# Reading a nanobody interface with a bacterial NifU C-terminal domain protein

The target, a bacterial NIF system FeS cluster assembly NifU C-terminal domain-containing protein: MDKIKAIIDETIRPALKRDGGDLQVVSYKDNVLSIKYQGACGGCPHAAMGTLRFIEQTLKEKVNPDIVVKIA

The starting nanobody (VHH): QVKLQESGGGLVQPGESLTLSCAVSVRDFHTYTLGWYRQAPGKQREMVASINSGGTPNYLDSVKGRFTVSRDNTKNTVKLQMNSLKPEDTAIYYCNAYLFENFIFNEYWGQGTQVTVSS

A model of the two together, with the target as the first chain:
Amino acid sequence: MDKIKAIIDETIRPALKRDGGDLQVVSYKDNVLSIKYQGACGGCPHAAMGTLRFIEQTLKEKVNPDIVVKIA
Amino acid sequence: QVKLQESGGGLVQPGESLTLSCAVSVRDFHTYTLGWYRQAPGKQREMVASINSGGTPNYLDSVKGRFTVSRDNTKNTVKLQMNSLKPEDTAIYYCNAYLFENFIFNEYWGQGTQVTVSS
């Protein structure tokens, strides 16, 4: 959990905030990270999907390849 | 049309070195994150090294100190220097480029180049 929070704050949030978005972490259990979008990244299905892919790719690369990210 | 073209693979003995290169024909190459992935038979593809637009690399733990990734933004290339090769490094190596911008994830893959380290 602490490593996931670090990557979210250091890498993911800055990338989202650059384009007017952010996220809220809802929970992390059994390698499933549940999030809610804030701002522009939840504005349409394309933005939601692209953002989900980015978050999941980043966490799989830097933390654990088994992590799955879902929208709560 | 985007193309990623890998080169430099081959058959080597343990302890030897190889340099992989990938030519990447994307617009605004400097904005992309570039990476090298590998897949051995019967295993899942794994990230070996990546290098972001700012030039910061990231490595799989088992290759740290042996592999070095670099990028050349004037030639639109990414390279992987592989030193002290081991049989465990045998795999098809794939070049990858992605850009996350305006909440769109654009990703491209090369066709792969075989690296074989004899046992």
């Amino acid at each position: 959990m602490d490593k996931i929070k670090a990557i979210i704050d250091e890498t993911i949030r800055p990338a989202l905030k650059r384009d007017g978005g952010d996220l809220q972490v809802v929970s992390y259990k059994d390698n499933v990270l549940s999030i809610k979008y804030q701002g522009a990244c939840g504005g349409c299905p394309h933005a939601a999907m692209g953002t989900l892919r980015f978050i999941e790719q980043t966490l799989k690369e830097k933390v654990n390849p088994d992590i799955v990210v879902k929208i709560a | 049309q985007v193309k990623l073209q890998e080169s430099g693979g081959g058959l080597v003995q343990p302890g030897e070195s190889l340099t992989l290169s990938c030519a990447v024909s994307v617009r605004d190459f400097h904005t992309y994150t570039l990476g090298w992935y590998r897949q051995a038979p019967g295993k899942q593809r794994e990230m070996v090294a990546s290098i972001n637009s700012g030039g910061t690399p990231n490595y799989l733990d088992s290759v740290k100190g042996r592999f070095t990734v670099s990028r050349d933004n004037t030639k639109n290339t990414v390279k992987l220097q592989m030193n002290s090769l081991k049989p465990e490094d045998t795999a098809i190596y794939y070049c990858n480029a992605y850009l996350f911008e305006n909440f769109i994830f654009n990703e491209y893959w090369g066709q792969g180049t075989q690296v074989t380290v004899s046992s």

The site combines a largely nonpolar patch with charged and polar neighbors. In the starting model, binder Phe100, Phe103 and Phe105, all in CDR3, lie across a target surface that includes Leu16, Ala47, Gly50 and Phe54. Binder Asn102 hydrogen-bonds through its backbone to target Asp19, and binder Glu107 forms a salt bridge with target Arg53. From the framework, Tyr37 hydrogen-bonds to target Gln57 and Met47 rests against target Glu61.

All structures and binding outcomes here are predictions, with no measured affinities behind them. Numbering runs sequentially along each chain and follows no antibody scheme. Every substitution is in the binder, and each trial is compared with the reference, meaning the best design up to that point.

## CDR3 around target Asp19

Trial 1 is Phe103Gly, and computed binding goes down sharply. In the reference, this ring sits among target Leu16, Asp19, Gly21, Ala40, Cys41 and Ala47, while the variant has no reliable bound pose. Glycine removes the whole side chain and loosens the backbone, so the likely cost is both lost burial and a floppier loop.

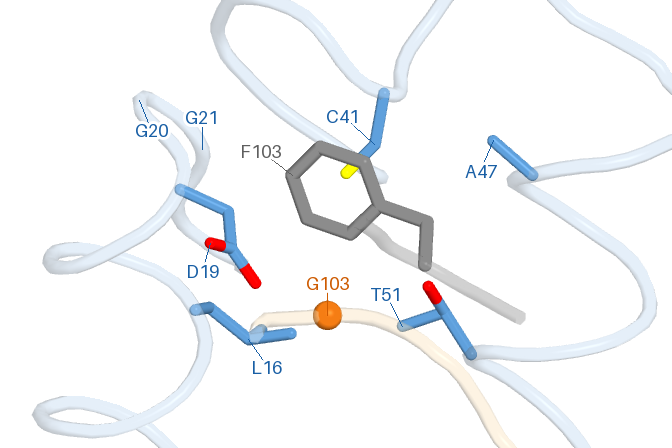
Phe103Gly near target Leu16, Asp19, Cys41 and Ala47, with the old side chain in gray, the new one in orange and target residues in blue. Only one of the repeated predictions is pictured each time, with dashes for its possible hydrogen bonds; some don't hold up in repeat predictions, and the text doesn't count them.

Trial 2, Asn102Arg, is predicted to stabilize the complex. Both residues make the same backbone hydrogen bond to target Asp19, so the contacts do not explain the gain. A positive side chain near that carboxylate may help electrostatically, although no salt bridge appears. Arg102 becomes part of the reference.

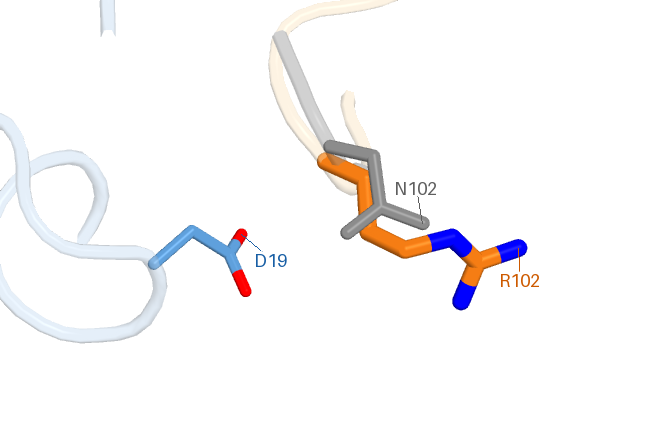
Asn102Arg beside target Asp19.

Trial 3 combines Tyr98Leu, Phe103Tyr, Phe105Leu and Glu107Asp, and is computed to be strongly unfavorable. No trustworthy pose remains. In the reference, binder Tyr98 lies against target Gln57 and hydrogen-bonds to target Glu61, which leucine cannot do. The other changes add a hydroxyl to one packed ring, remove another ring and shorten the partner of target Arg53. Any of them could contribute.

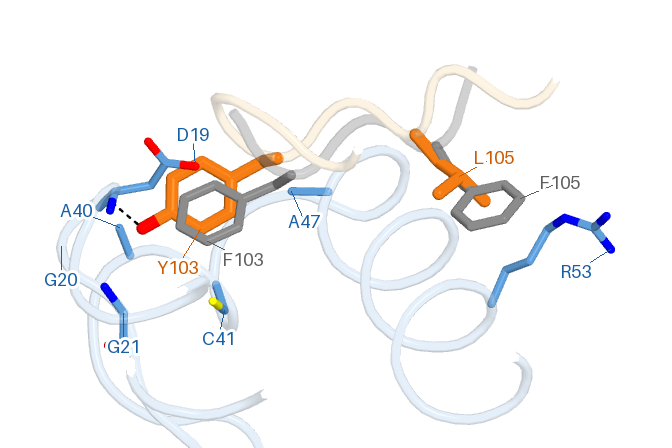
Phe103Tyr and Phe105Leu, with target residues including Asp19, Cys41, Ala47 and Arg53.

## CDR2 and target Glu61 and Lys62

In trial 4, Thr56Ser leaves computed binding essentially unchanged. Neither residue holds a steady contact with the target, which fits a methyl group being dispensable here. The reference keeps threonine.

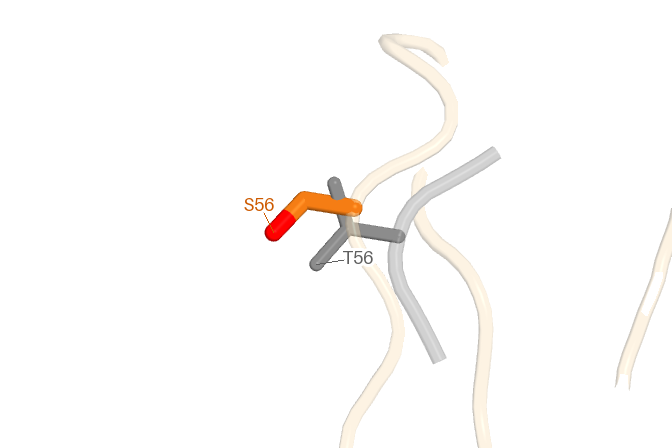
Thr56Ser, with no target residue close enough to draw.

Trial 5 makes Asn58Ser, with about the same predicted binding. The asparagine only grazes target Glu61 and Lys62, and the serine settles against Glu61. One modest contact seems to replace another, and the reference stays as it is.

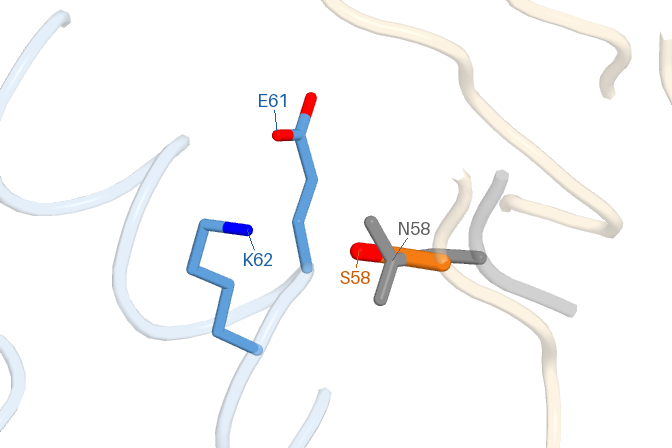
Asn58Ser next to target Glu61 and Lys62.

Ser53Asp, in trial 6, is computed to be roughly neutral. This CDR2 position has no lasting target contact before or after, so the added charge has no obvious partner. It is not adopted here.

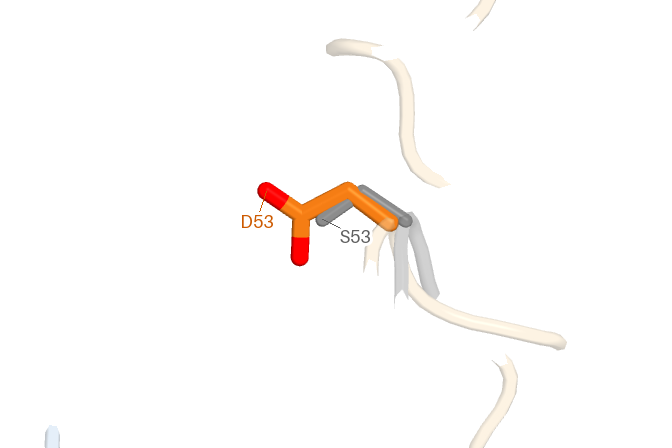
Ser53Asp, with no target residue within drawing range.

Trial 7 joins Ser53Asp, Thr56Ser and Asn58Ser with Glu101Arg in CDR3, and computed binding goes up. Binder Ser58 now hydrogen-bonds to target Lys62, binder Ser56 brushes the same lysine, and binder Asp53 still has no steady partner. Binder Arg101 lightly touches target Asp19, where the glutamate made no steady contact.

Since the CDR2 changes are each neutral alone, it is tempting to credit the charge reversal near Asp19. However, the serines could also be cooperating, and this trial cannot separate the two ideas. All four substitutions enter the reference.

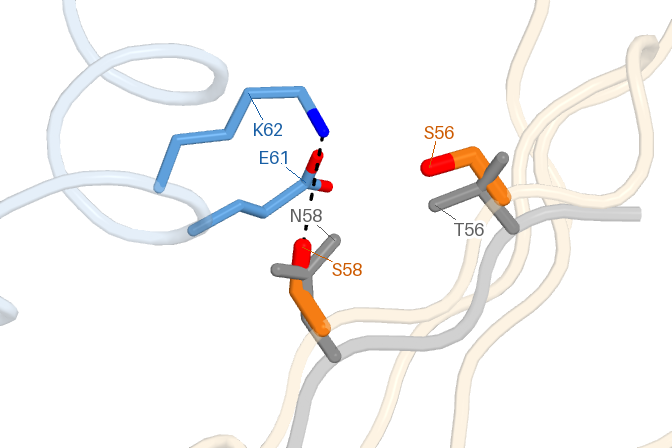
Asn58Ser and Thr56Ser with target Glu61 and Lys62.

## Along the helix carrying target Arg53 and Gln57

Trial 8 brings together Ser50Gly, Tyr98Phe, Arg101Leu and Arg102Gly, and is predicted to destabilize the complex severely. The variant cannot be placed with confidence. Binder Ser50 and Tyr98 both contact target Glu61 in the reference, and phenylalanine lacks the hydroxyl for Tyr98's hydrogen bond. Both arginines near target Asp19 also disappear, so the loss cannot be assigned to one change.

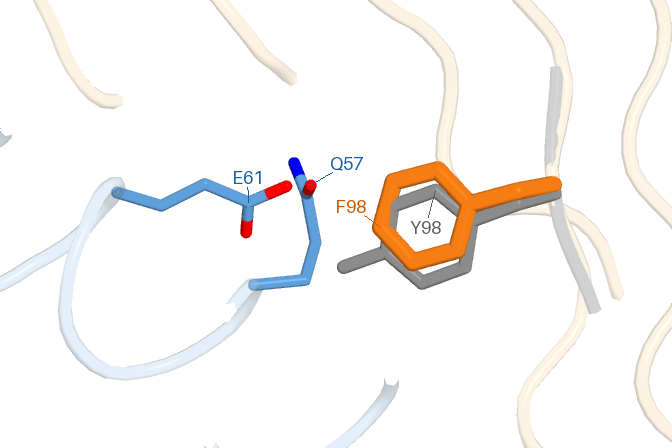
Tyr98Phe with target Gln57 and Glu61, the variant laid onto the earlier design's pose.

Trial 9 tests Glu107Asp alone, and computed binding falls steeply. The salt bridge to target Arg53 is gone, and the aspartate merely skims target Gln57. Elsewhere, binder Tyr37 trades its hydrogen bond to Gln57 for packing on target Glu61, while binder Met47 loses contact with Glu61 and binder Tyr98 stops packing on Gln57.

The charge is the same, so reach is the probable problem. Being one methylene shorter seems to break the ion pair and let the neighboring interface shift.

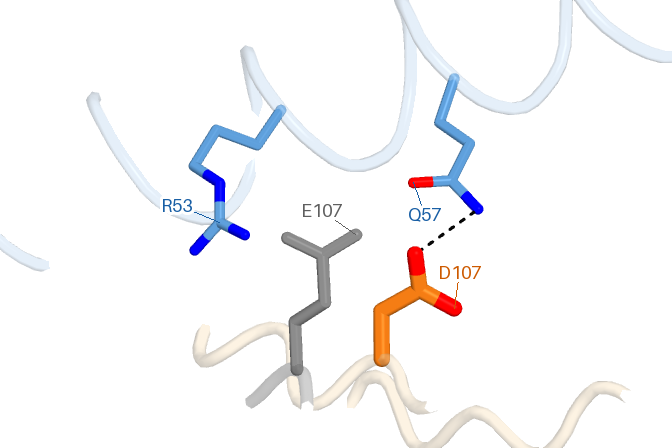
Glu107Asp with target Arg53 and Gln57.

Trial 10 is Ser50Thr, Tyr98Arg, Ile104Val and Phe105Leu, a set computed to be unfavorable. Binder Arg98 makes attractive contacts, with a salt bridge to target Glu61 and a hydrogen bond to target Gln57. But binder Leu105 packs only on target Arg53, whereas the ring also covered target Gly50, Phe54 and Gln57. Binder Val104 loses the isoleucine's contact with target His46, and binder Thr50 gives up Glu61 for a light touch on target Lys62.

Binder Glu107 also swaps its Arg53 salt bridge for a hydrogen bond to Gln57. The new polar contacts apparently fail to make up for these losses.

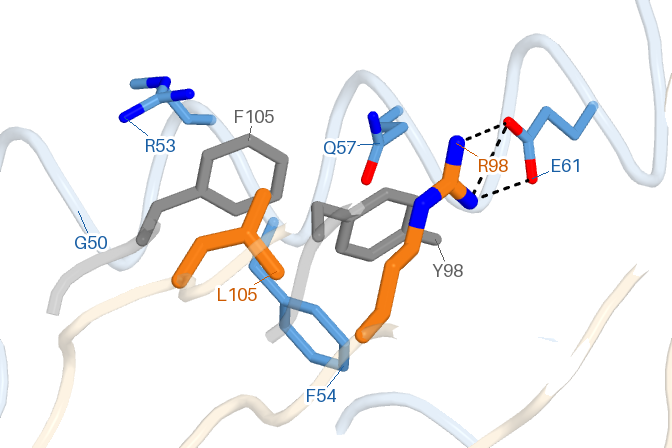
Phe105Leu and Tyr98Arg along target Gly50, Arg53, Phe54, Gln57 and Glu61.

## The CDR3 loop and its aromatic side chains

With Leu99Thr in trial 11, computed binding goes up. Neither side chain has a steady target contact, yet other contacts appear. Binder Ser56 hydrogen-bonds to target Lys62, and the backbone of binder Phe100 hydrogen-bonds to target Arg18. Binder Arg101 also comes close to Arg18, despite their like charges.

The effect is presumably indirect, with the smaller, beta-branched threonine changing how the loop sits. Thr99 is carried into the reference.

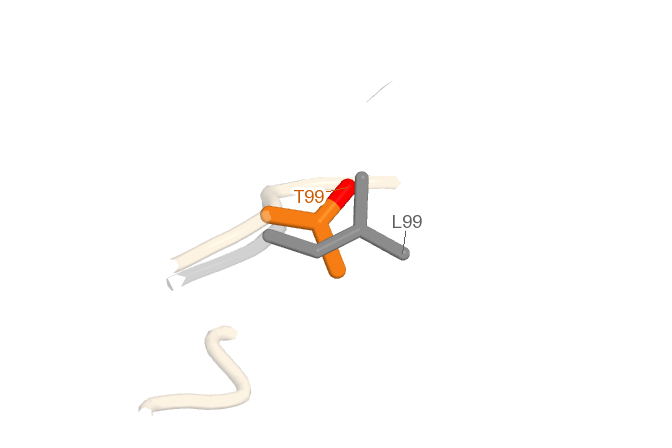
Leu99Thr, with no target residue near enough to be shown.

Trial 12, Arg102Ser, is predicted to destabilize the complex. The backbone hydrogen bond to target Asp19 survives, so again the contacts offer no explanation. Arginine now outperforms both asparagine and serine, which suggests that its charge or length matters on this side of the site.

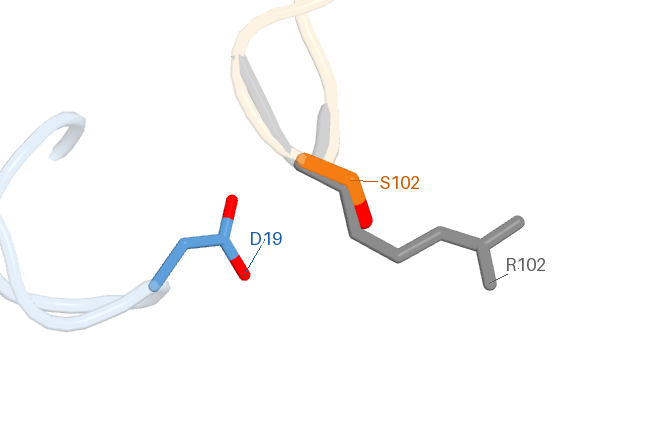
Arg102Ser beside target Asp19.

For trial 13, the substitutions are Phe100Trp, Arg102Asn, Phe103Tyr and Phe105Leu, and computed binding drops a long way. The model gives no dependable complex. Binder Phe100 normally fits against target Leu16, Gly50, Thr51 and Phe54, where a larger indole might be crowded. That is only a guess, because the other two rings change too and the gain at position 102 is reversed.

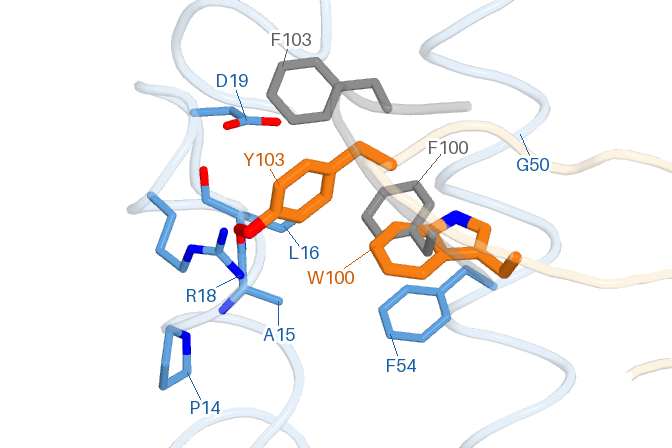
Phe103Tyr and Phe100Trp, with target residues including Leu16, Arg18, Asp19, Gly50 and Phe54.

Trial 14 combines Thr33Ser, Ser58Asn, Arg101Glu and Glu107Asp, and comes out strongly unfavorable in the computation. No convincing pose is found. In the reference, binder Thr33 in CDR1 barely reaches target Glu61, while binder Ser58 and Arg101 contact target Lys62 and Arg18, respectively. Glu107Asp is very costly alone and might account for much of this, so little can be concluded about the others.

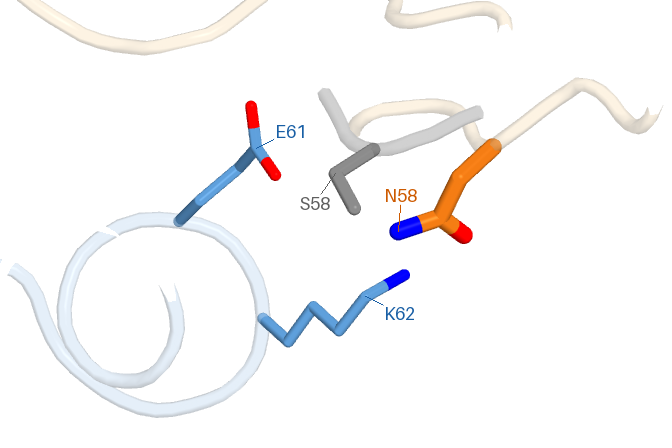
Ser58Asn beside target Glu61 and Lys62.

Trial 15 isolates Phe105Leu, which is predicted to destabilize the complex greatly. Leucine retains packing on target Arg53 but loses target Gly50, Phe54 and Gln57. Binder Ser56 loses its bond to target Lys62, while binder Tyr37 and Glu107 pick up hydrogen bonds to target Glu61 and Gln57, respectively.

Hydrophobicity alone seems insufficient. A glycine leaves an open spot on a helix surface, which a broad, flat ring probably covers better than a branched chain. The milder loss in trial 10 hints at compensation by the other changes there, though the reference differs.

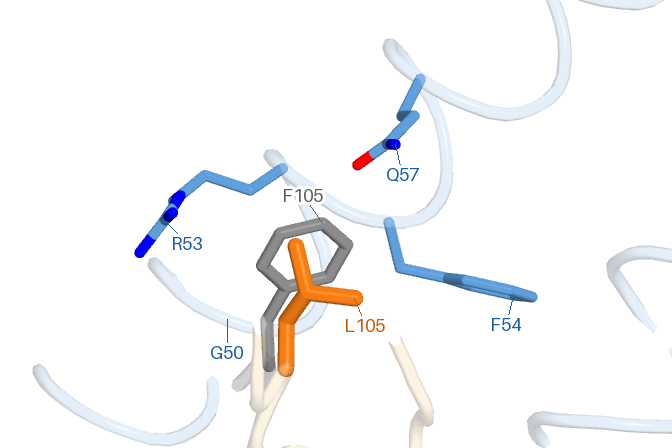
Phe105Leu against target Gly50, Arg53, Phe54 and Gln57.

In trial 16, Pro57Ser, Phe100Trp, Phe103Leu and Glu107Asp together send computed binding far down. The bound pose is again uncertain. Binder Pro57 has only a glancing contact with target Lys62 in the reference, while the other positions provide extensive packing and the salt bridge. With Glu107Asp present, this is no clean test of tryptophan at 100 or leucine at 103.

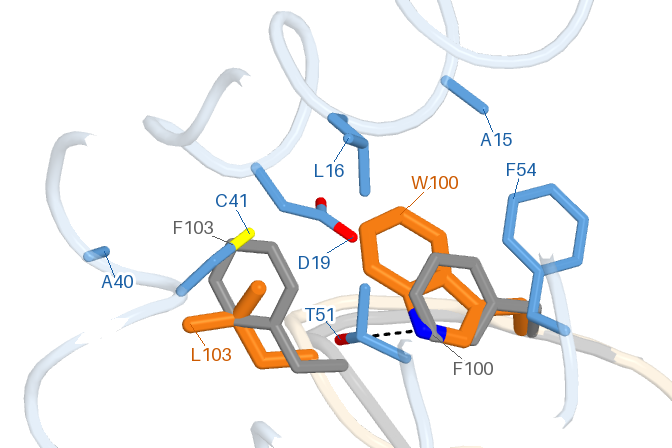
Phe103Leu and Phe100Trp among target residues including Leu16, Asp19, Cys41, Thr51 and Phe54.

## The polar edges at target Arg18 and Lys62

Trial 17 is Arg101Glu on its own, and it is computed to be unfavorable. The arginine packs against target Arg18, while the glutamate only brushes Arg18 and target Asp19. Simple charge pairing with Arg18 would suggest the opposite result. Arginines can stack against one another, however, and glutamate may be repelled by Asp19. This supports a contribution from position 101 in trial 7.

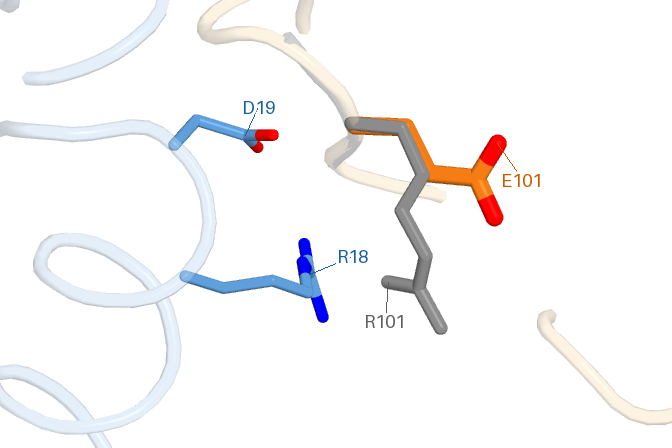
Arg101Glu with target Arg18 and Asp19.

Trial 18 makes Ser58Asn, and computed binding goes down. Asparagine hydrogen-bonds to the backbone of target Glu61 in place of serine's bond to target Lys62, and binder Ser56 loses its Lys62 bond too. The opposite swap is neutral in trial 5, so serine's advantage seems to depend on context, perhaps arising when both serines can engage the lysine.

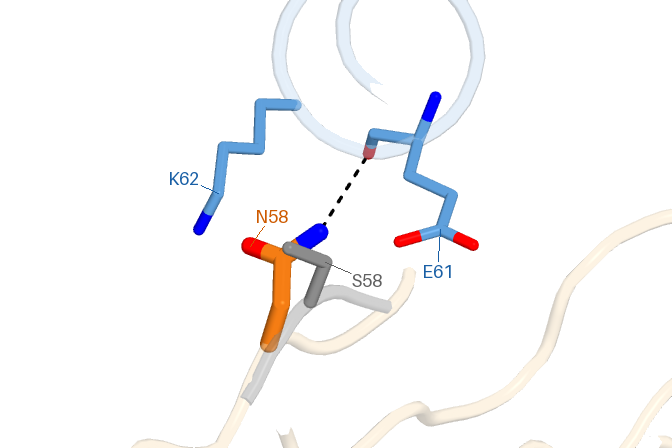
Ser58Asn at target Glu61 and Lys62.

## What the target wants from a binder

The best design overall is the one from trial 11: QVKLQESGGGLVQPGESLTLSCAVSVRDFHTYTLGWYRQAPGKQREMVASINDGGSPSYLDSVKGRFTVSRDNTKNTVKLQMNSLKPEDTAIYYCNAYTFRRFIFNEYWGQGTQVTVSS

It carries Ser53Asp, Thr56Ser, Asn58Ser, Leu99Thr, Glu101Arg and Asn102Arg. Its predicted binding is far better than that of the start, and its interface is modelled with confidence.

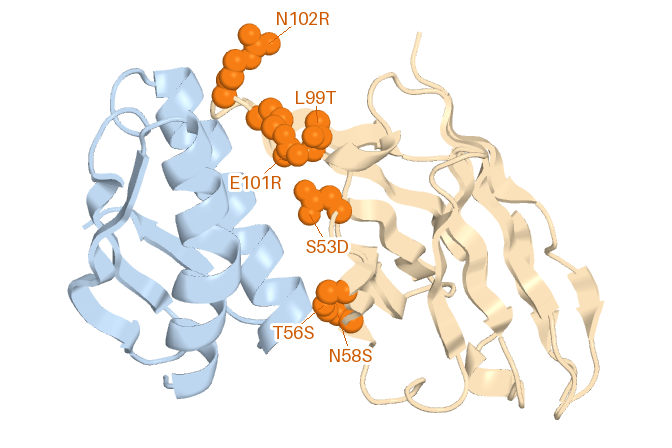
The whole final complex, with the target in pale blue, the binder in pale orange and the side chains that differ from the start as orange spheres.

The predictions favor a core of phenylalanines at binder positions 100, 103 and 105, spread over the target surface around Leu16, Ala47, Gly50 and Phe54. Single substitutions support this at 103 and 105, whereas the case for Phe100 rests on its contacts and on combined changes. Binder position 107 needs the reach of glutamate to pair with target Arg53. Binder Tyr37, Met47 and Tyr98 line target Gln57 and Glu61, though none is tested alone.

Around that core, the predictions favor arginines at binder 101 and 102 near target Arg18 and Asp19, small hydroxyl side chains at binder 56 and 58 facing target Lys62, and threonine over leucine at binder 99. Binder Asp53 has no demonstrated benefit of its own.

The changes to avoid, on these predictions, are stripping the ring from 103 or 105, shortening Glu107, putting glutamate at 101 or a small polar residue at 102, and returning to asparagine at 58 once the Lys62 hydrogen bonds are in place.